The target was an ESAT-6-like protein from Streptomyces, possibly a single domain of it. Its binding site was a long, mostly helical surface, with aliphatic and aromatic side chains interspersed with polar and charged ones.

Target sequence: MATMTVEEFRVALGDLGRAIGVVRGESEHISGLINQIQSQFEAAHSSWKSPAASTLHTISAWFTDASRDLESLLQEMARRMQTAYDNYATAEIANTHNSGG

The starting design was an 81-residue minibinder with two helices joined by a loop: HLTPRERAARHFNRILDPIIALLLQIRASLARAVTAMLTVMEGLKDESESDAAFSQTFKRKNRQTNRRITGYIAGLEAAKP

This is the structural model for those sequences.
């Protein structure tokens, strides 16, 4: 159990909530950028019929794999932050109840 | 007055340059997300061993992801004529 005051704990919990919002907002931004890149690759495939198209196809496949890993990283980050938030919020409620409040 | 090779190079670069710009934006956005997470974890004085291991895992995965994006950009730039 931390040696924080109840008020310090509530401030930290608020900061965690805001940080979760930032992480989720950036995750949505990144997913949008990923979609834009995938659309650019699809457009390139439809318009490019030379041997260089094979190189572009290979790069596109690497991006698809990297995109899945990146989205998984962001989902895991947000999930663990949310779990921490929920655990701390539960502890804050218990502390308030126990102190008569 | 462009040769066939030069015309192909311009077309290829027109496709690749927007993709590179978007990858750079992804890298910047990821950095902001990771910074926001790490800043809060530092503010929580009661960090468990599990939370510390979690932070180290995310730092490692962030470095790996940055290396992959940087390598991808370098590969696209090397593919330019």
């Amino acid at each position: 159990m931390a040696t924080m005051t109840v008020e310090e704990f509530r401030v930290a919990l608020g900061d965690l909530g805001r940080a979760i919002g930032v992480v989720r907002g950036e995750s949505e931004h990144i997913s949008g950028l990923i979609n834009q890149i995938q659309s650019q690759f699809e457009a390139a495939h439809s318009s490019w019929k030379s041997p260089a198209a094979s190189t572009l196809h290979t790069i596109s496949a690497w991006f698809t794999d990297a995109s899945r890993d990146l989205e998984s990283l962001l989902q895991e980050m947000a999930r663990r932050m949310q779990t921490a938030y929920d655990n701390y919020a539960t502890a804050e409620i218990a502390n308030t109840h126990n102190s008569g409040g | 007055h462009l040769t066939p090779r030069e015309r192909a190079a311009r077309h290829f670069n027109r496709i690749l340059d927007p993709i590179i710009a978007l990858l750079l934006q992804i890298r910047a956005s990821l950095a902001r997300a990771v910074t926001a997470m790490l800043t809060v974890m530092e503010g929580l004085k009661d960090e468990s061993e599990s939370d510390a291991a979690f932070s180290q895992t995310f730092k490692r995965k962030n470095r790996q992801t940055n290396r992959r994006i940087t390598g991808y950009i370098a590969g696209l730039e090397a593919a330019k004529p």

All structures and outcomes here reflect a computational prediction of the interface, and none was measured in a lab. Every mutation was made in the binder, and each variant was compared with the baseline, meaning the best design up to that point.

## Variant 1: S29Q

The S29Q variant was predicted to engage the target far less strongly than the baseline did. In the binder's first helix, S29 had hydrogen-bonded to the backbone and side chain of target E26 and rested against target I30. With glutamine, the complex could not be modelled reliably. A small polar residue can sit close to a partner's backbone, and glutamine was probably too long for that space. Serine stayed.

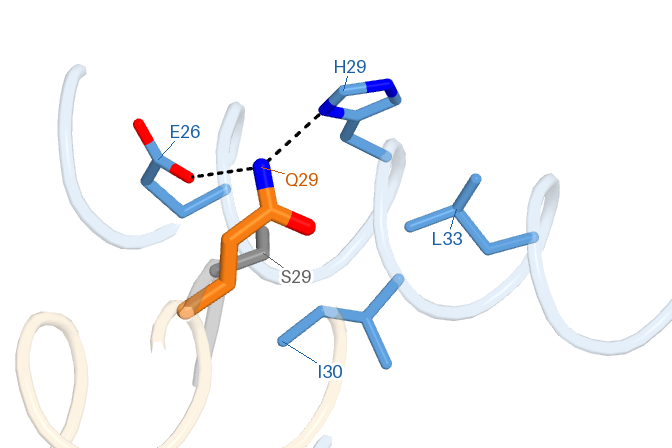
S29Q beside target E26, H29 and I30, with the old side chain gray, the new one orange and target residues blue. The close-ups each come from a single predicted structure, whose polar contacts are dashed; the text goes by what most predictions agree on, which may be fewer bonds.

## Variant 2: A33W

A33W was computed to be strongly affinity-reducing. One turn beyond binder S29, the alanine had fitted against target V23 and E26. The tryptophan variant had no dependable placement on the target, suggesting that a space suited to a methyl group could not take an indole ring. The mutation was dropped.

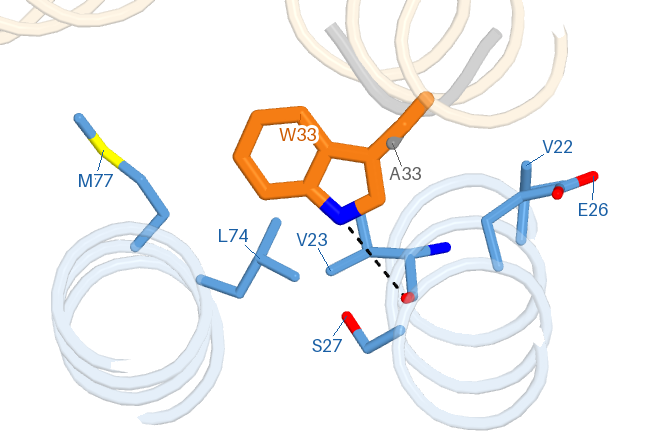
A33W among target V22, V23, E26 and M77.

## Variant 3: V34W

For V34W, predicted binding held steady. This first-helix valine had only grazed target M77, and tryptophan found no consistent partner, so its bulk presumably lay outside the interface. Elsewhere, binder S50 gained hydrogen bonds to target R80, while some packing was lost, including that of binder H11 against target W48. The baseline was unchanged.

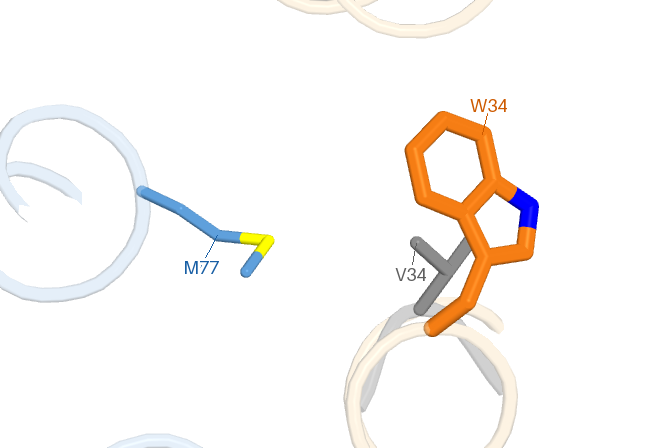
V34W near target M77.

## Variant 4: A79E

A79E left the binder on par with the baseline in modelled binding. Near the end of the second helix, alanine had scarcely reached target T55, whereas the longer glutamate lay against it. Closer contact at this edge brought no evident benefit, and the mutation was not kept.

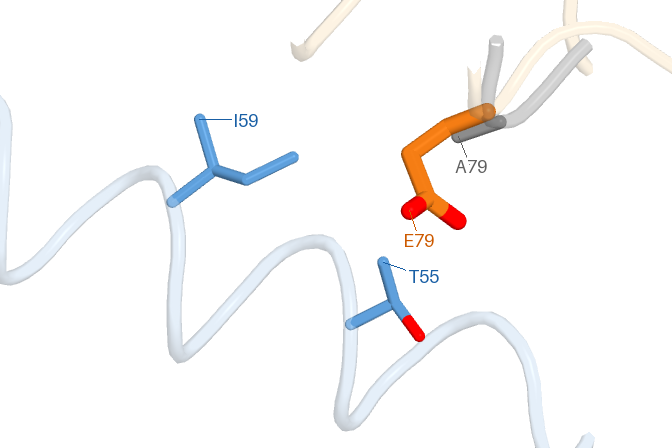
A79E with target T55 and I59.

## Variant 5: L22Y and S29Y

With L22Y and S29Y, the binder was expected to bind far less readily. In the first helix, L22 had packed against target Q36 and I37, while S29 had hydrogen-bonded to target E26. No trustworthy arrangement emerged for the variant. Either large ring may have crowded the interface, and their effects could not be separated. Both were discarded.

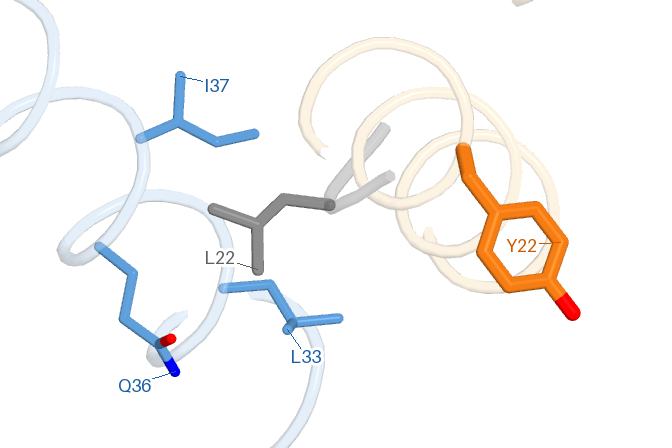
L22Y laid onto the earlier design's pose, beside target L33, Q36 and I37.

## Variant 6: L30V and K45M

The variant carrying L30V and K45M was predicted to engage the target about as strongly as the baseline did. Valine preserved the first helix's contact with target L70. In the loop, K45 had touched target M4, whereas methionine met the nonpolar target residues L16, M81 and A84. Neighbouring binder L44 also gained partners. The contacts did not explain why this brought no advantage, and neither mutation was retained.

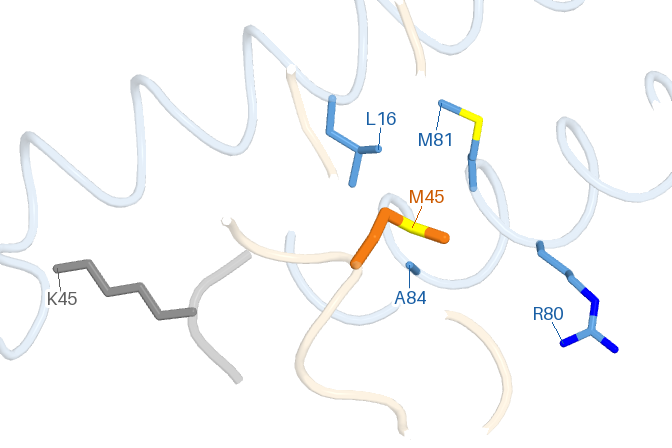
K45M near target L16, M81 and A84, with the old binder laid onto the new pose.

## Variant 7: Q25Y and S50Q

Together, Q25Y and S50Q were modelled as sharply affinity-reducing. Binder Q25, in the first helix, had leaned on target L33, while binder S50, in the second, had just brushed target R80. The variant could not be positioned with confidence. Crowding by the rigid tyrosine ring was one plausible cause, but neither mutation was tested alone. The starting design remained the baseline.

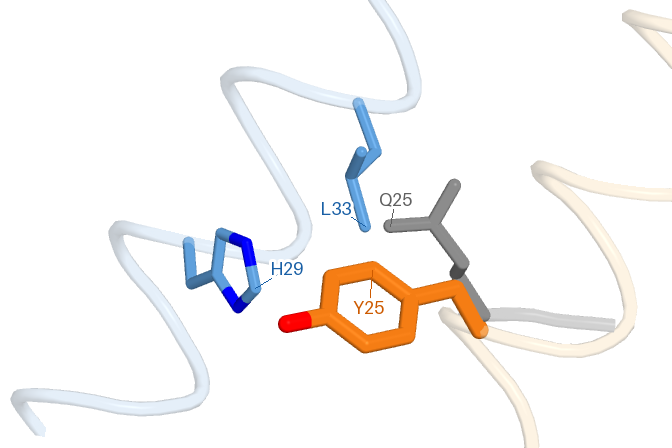
Q25Y beside target H29 and L33.

## Variant 8: Y72F

For Y72F, predicted binding was higher. The second-helix tyrosine had packed against target W62 and F63, and phenylalanine kept both partners while also reaching target I59. The two side chains differ only by a hydroxyl, which is costly to bury without a hydrogen bond, so this hydrophobic patch probably preferred the plain ring. Y72F entered the baseline.

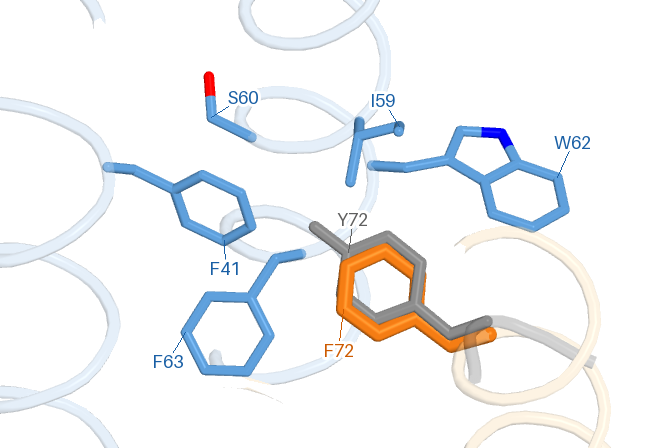
Y72F among target F41, I59, W62 and F63.

## Variant 9: F12L

In modelled binding, F12L put the binder level with the new baseline. Early in the first helix, phenylalanine had touched target W48, A52 and L56, of which leucine kept only W48. The other contacts apparently contributed little. Phenylalanine stayed.

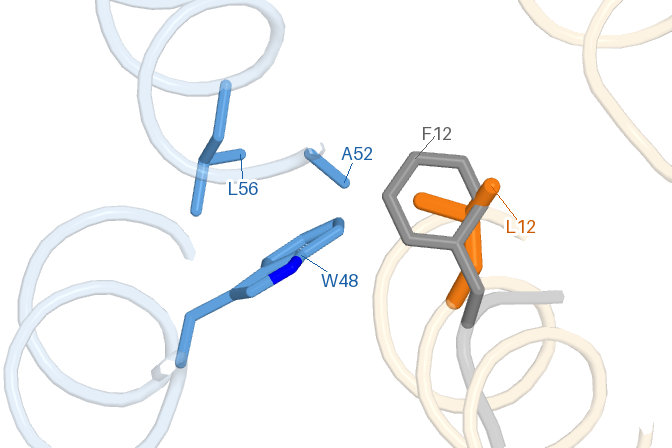
F12L with target W48, A52 and L56.

## Variant 10: M37Y and R68Q

Given M37Y and R68Q, the binder was expected to bind more readily. In the first helix, tyrosine retained methionine's contacts with target M77 and M81, and nearby binder M41 gained packing against target M81 and A84. In the second helix, R68 had touched target A66 and formed a salt bridge with target D69, whereas glutamine lay against target W62.

Aromatic rings often pack well with methionine, which may have helped, but the gain belonged to the pair. Both mutations joined Y72F in the baseline.

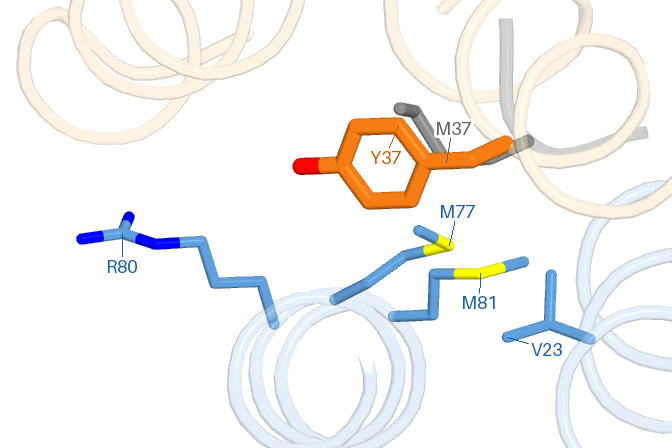
M37Y among target V23, M77, R80 and M81.

## Variant 11: I15L and R32N

The variant with I15L and R32N, both in the first helix, was predicted to engage the target about as strongly as the baseline did. Leucine kept isoleucine's contact with target A44 but lost target W48. Asparagine replaced arginine's salt bridge to target E26 with a hydrogen bond, and binder S29 lost its bond to that glutamate's backbone. The charge pair thus seemed replaceable in this setting. Neither mutation was adopted.

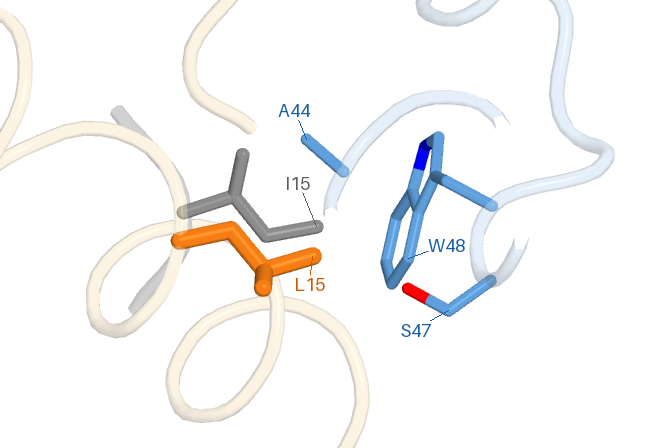
I15L beside target A44, S47 and W48.

## Variant 12: L23I and Y37E

The combination of L23I and Y37E was computed to be affinity-reducing. In the first helix, L23 had packed against target I37 and F63, which isoleucine hardly reached. Glutamate, like tyrosine, met target M77 and M81, but binder M41 lost its packing with target M81 and A84, as did binder A36 with target A19. Looser packing, a charge beside nonpolar methionines, or both could have been responsible. The pair was rejected.

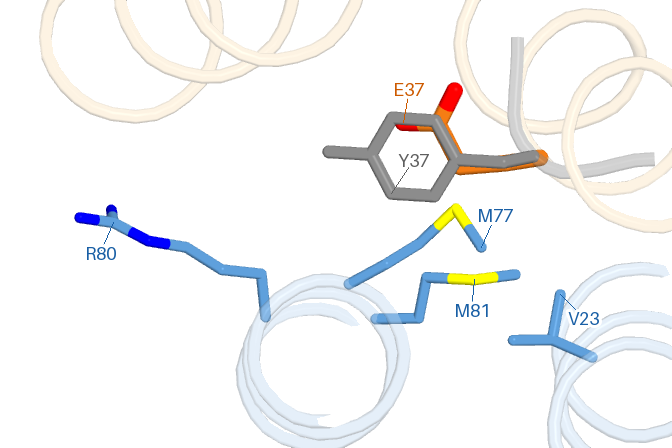
Y37E among target V23, M77, R80 and M81.

## Variant 13: I15M

For I15M, predicted binding was essentially unchanged. Like leucine before it, methionine held on to target A44 and gave up target W48, again suggesting that this first-helix position did not need to touch the tryptophan. Isoleucine remained.

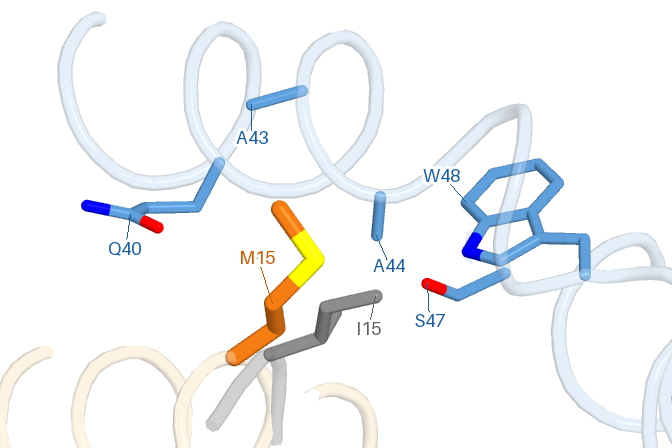
I15M near target Q40, A44 and W48.

## Variant 14: F58V

F58V made the binder superior to the baseline in modelled binding. The second-helix phenylalanine had contacted target L73 and M77. Valine kept only M77, while binder T65 gained contact with target L70. The smaller side chain may have let the helix settle more closely against the target, trading a local contact for a better overall fit. F58V was carried forward.

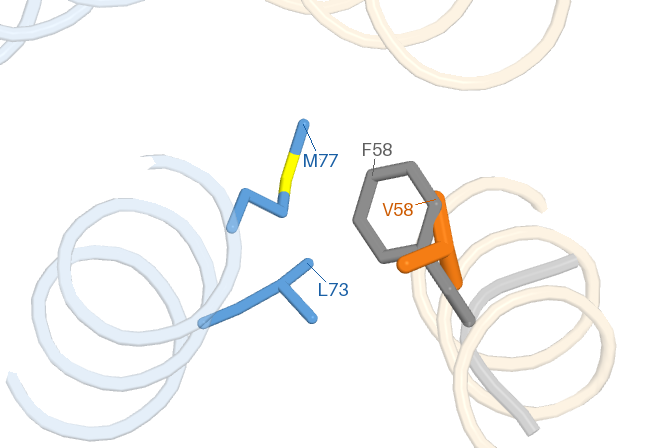
F58V beside target L73 and M77.

## Variant 15: F12L

With F12L made on this later baseline, the binder was expected to bind as before. Here phenylalanine touched only target W48, and leucine did the same, so an aromatic ring seemed unnecessary for that contact. The baseline stood.

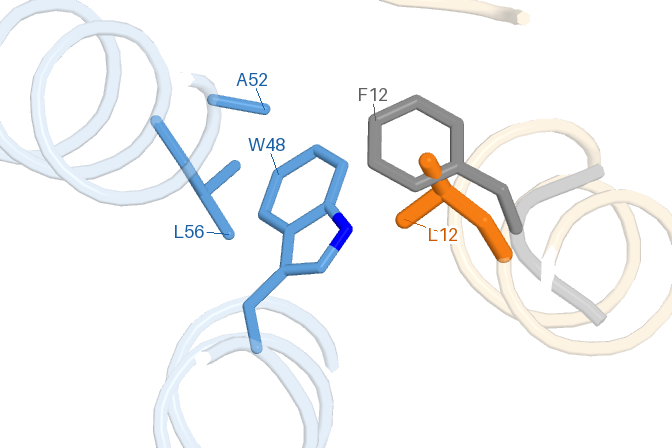
F12L near target W48, A52 and L56.

## Variant 16: A36L and F54D

The variant bearing A36L and F54D was predicted to engage the target less strongly than the baseline did. In the first helix, leucine added target A19 to alanine's contact with target V22. In the second, F54 had spread across target L73, E76, M77 and R80, whereas aspartate held only R80, with contacts including a salt bridge and a backbone hydrogen bond.

Among other shifts, binder D46 lost its hydrogen bond to target Y88. The new charge pair probably could not replace the ring's broad packing, although A36L may also have contributed. Neither was kept.

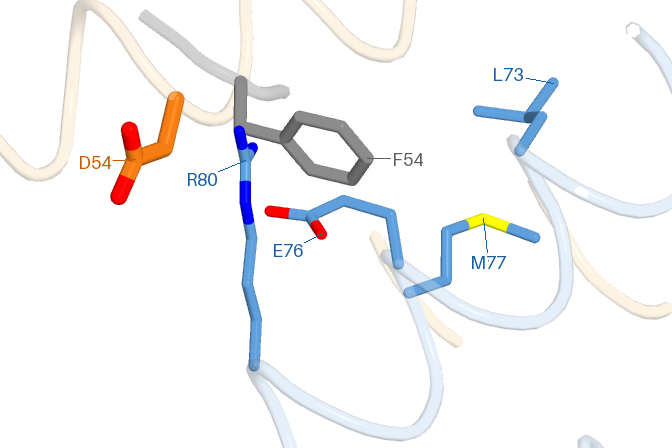
F54D with target L73, E76, M77 and R80.

## Variant 17: I15F and I19A

Jointly, I15F and I19A were computed to be affinity-neutral. Phenylalanine retained target A44 but not target W48. One turn along the first helix, I19 had rested on target Q40 and F41, while alanine merely skimmed target I37. The contacts left it unclear why these losses were tolerated. Both isoleucines stayed.

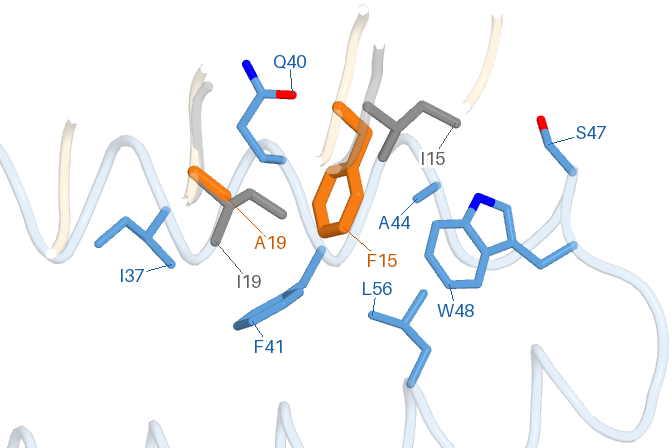
I15F and I19A near target I37, Q40, F41, A44 and W48.

## Variant 18: H11I and S29N

For H11I with S29N, predicted binding was steady. Early in the first helix, histidine had only glanced off target S47, whereas isoleucine packed against target W48. Asparagine lost serine's hydrogen bonds to target H29 and the backbone of target E26, but still bonded to the E26 side chain and touched target I30. Being shorter than glutamine, it may have fitted where glutamine could not. Neither mutation was taken up.

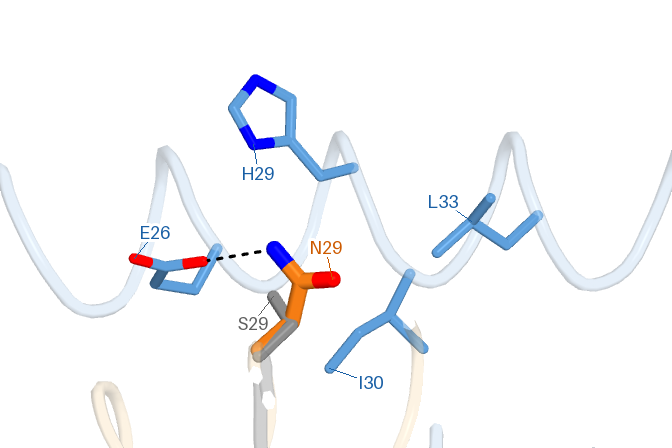
S29N beside target E26, H29 and I30.

## Variant 19: L16K

L16K left the binder comparable to the baseline in modelled binding. The first-helix leucine had touched target W48, while lysine made no lasting contact and perhaps turned its charge toward solvent. Elsewhere, binder A79 gained contact with target T55. Leucine was retained.

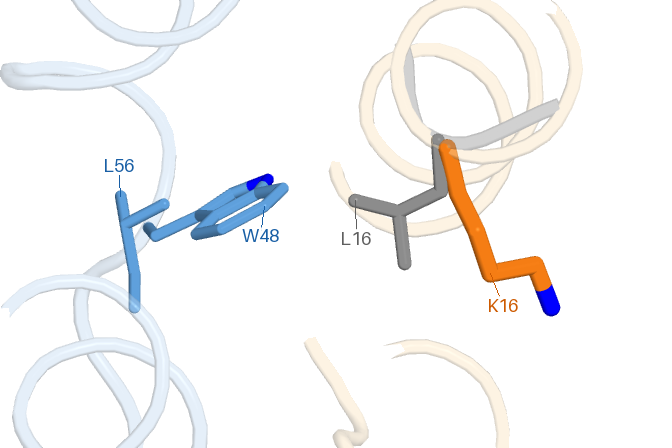
L16K near target W48 and L56.

## What the predictions favored

The best design was variant 14, which carried M37Y, F58V, R68Q and Y72F. Its interface was modelled with confidence, and its predicted binding was far better than that of the starting design.

Final sequence: HLTPRERAARHFNRILDPIIALLLQIRASLARAVTAYLTVMEGLKDESESDAAFSQTVKRKNRQTNRQITGFIAGLEAAKP

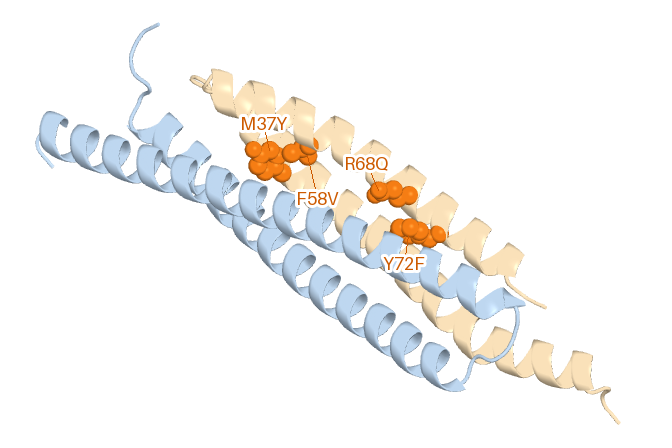
The final complex, with the target pale blue, the binder pale orange and side chains that differ from the start as orange spheres.

The predictions favored a long hydrophobic face with side chains sized to their surroundings. On the binder's second helix, that meant phenylalanine over tyrosine at 72, against target W62 and F63, and valine over phenylalanine at 58, against target M77. Tyrosine at binder position 37, beside target M77 and M81, was favored together with glutamine at 68. Binder L22, L23 and F54 supplied further packing and seemed worth preserving, although each was changed only in a pair.

Near target E26, the predictions favored small binder residues: alanine at 33 and a short hydrogen-bonding side chain at 29, either serine or, alongside H11I, asparagine. Binder positions 12, 15 and 16 around target W48, and the peripheral positions 34 and 79, tolerated the mutations tried without gaining from them.

The clearest thing to avoid was extra bulk in the closely fitted middle of the first helix, as with glutamine at 29 or tryptophan at 33, and possibly tyrosine at 22 or 25. Less certainly, since the evidence came from paired mutations, the predictions also disfavored acidic residues in place of the binder's rings at 37 and 54.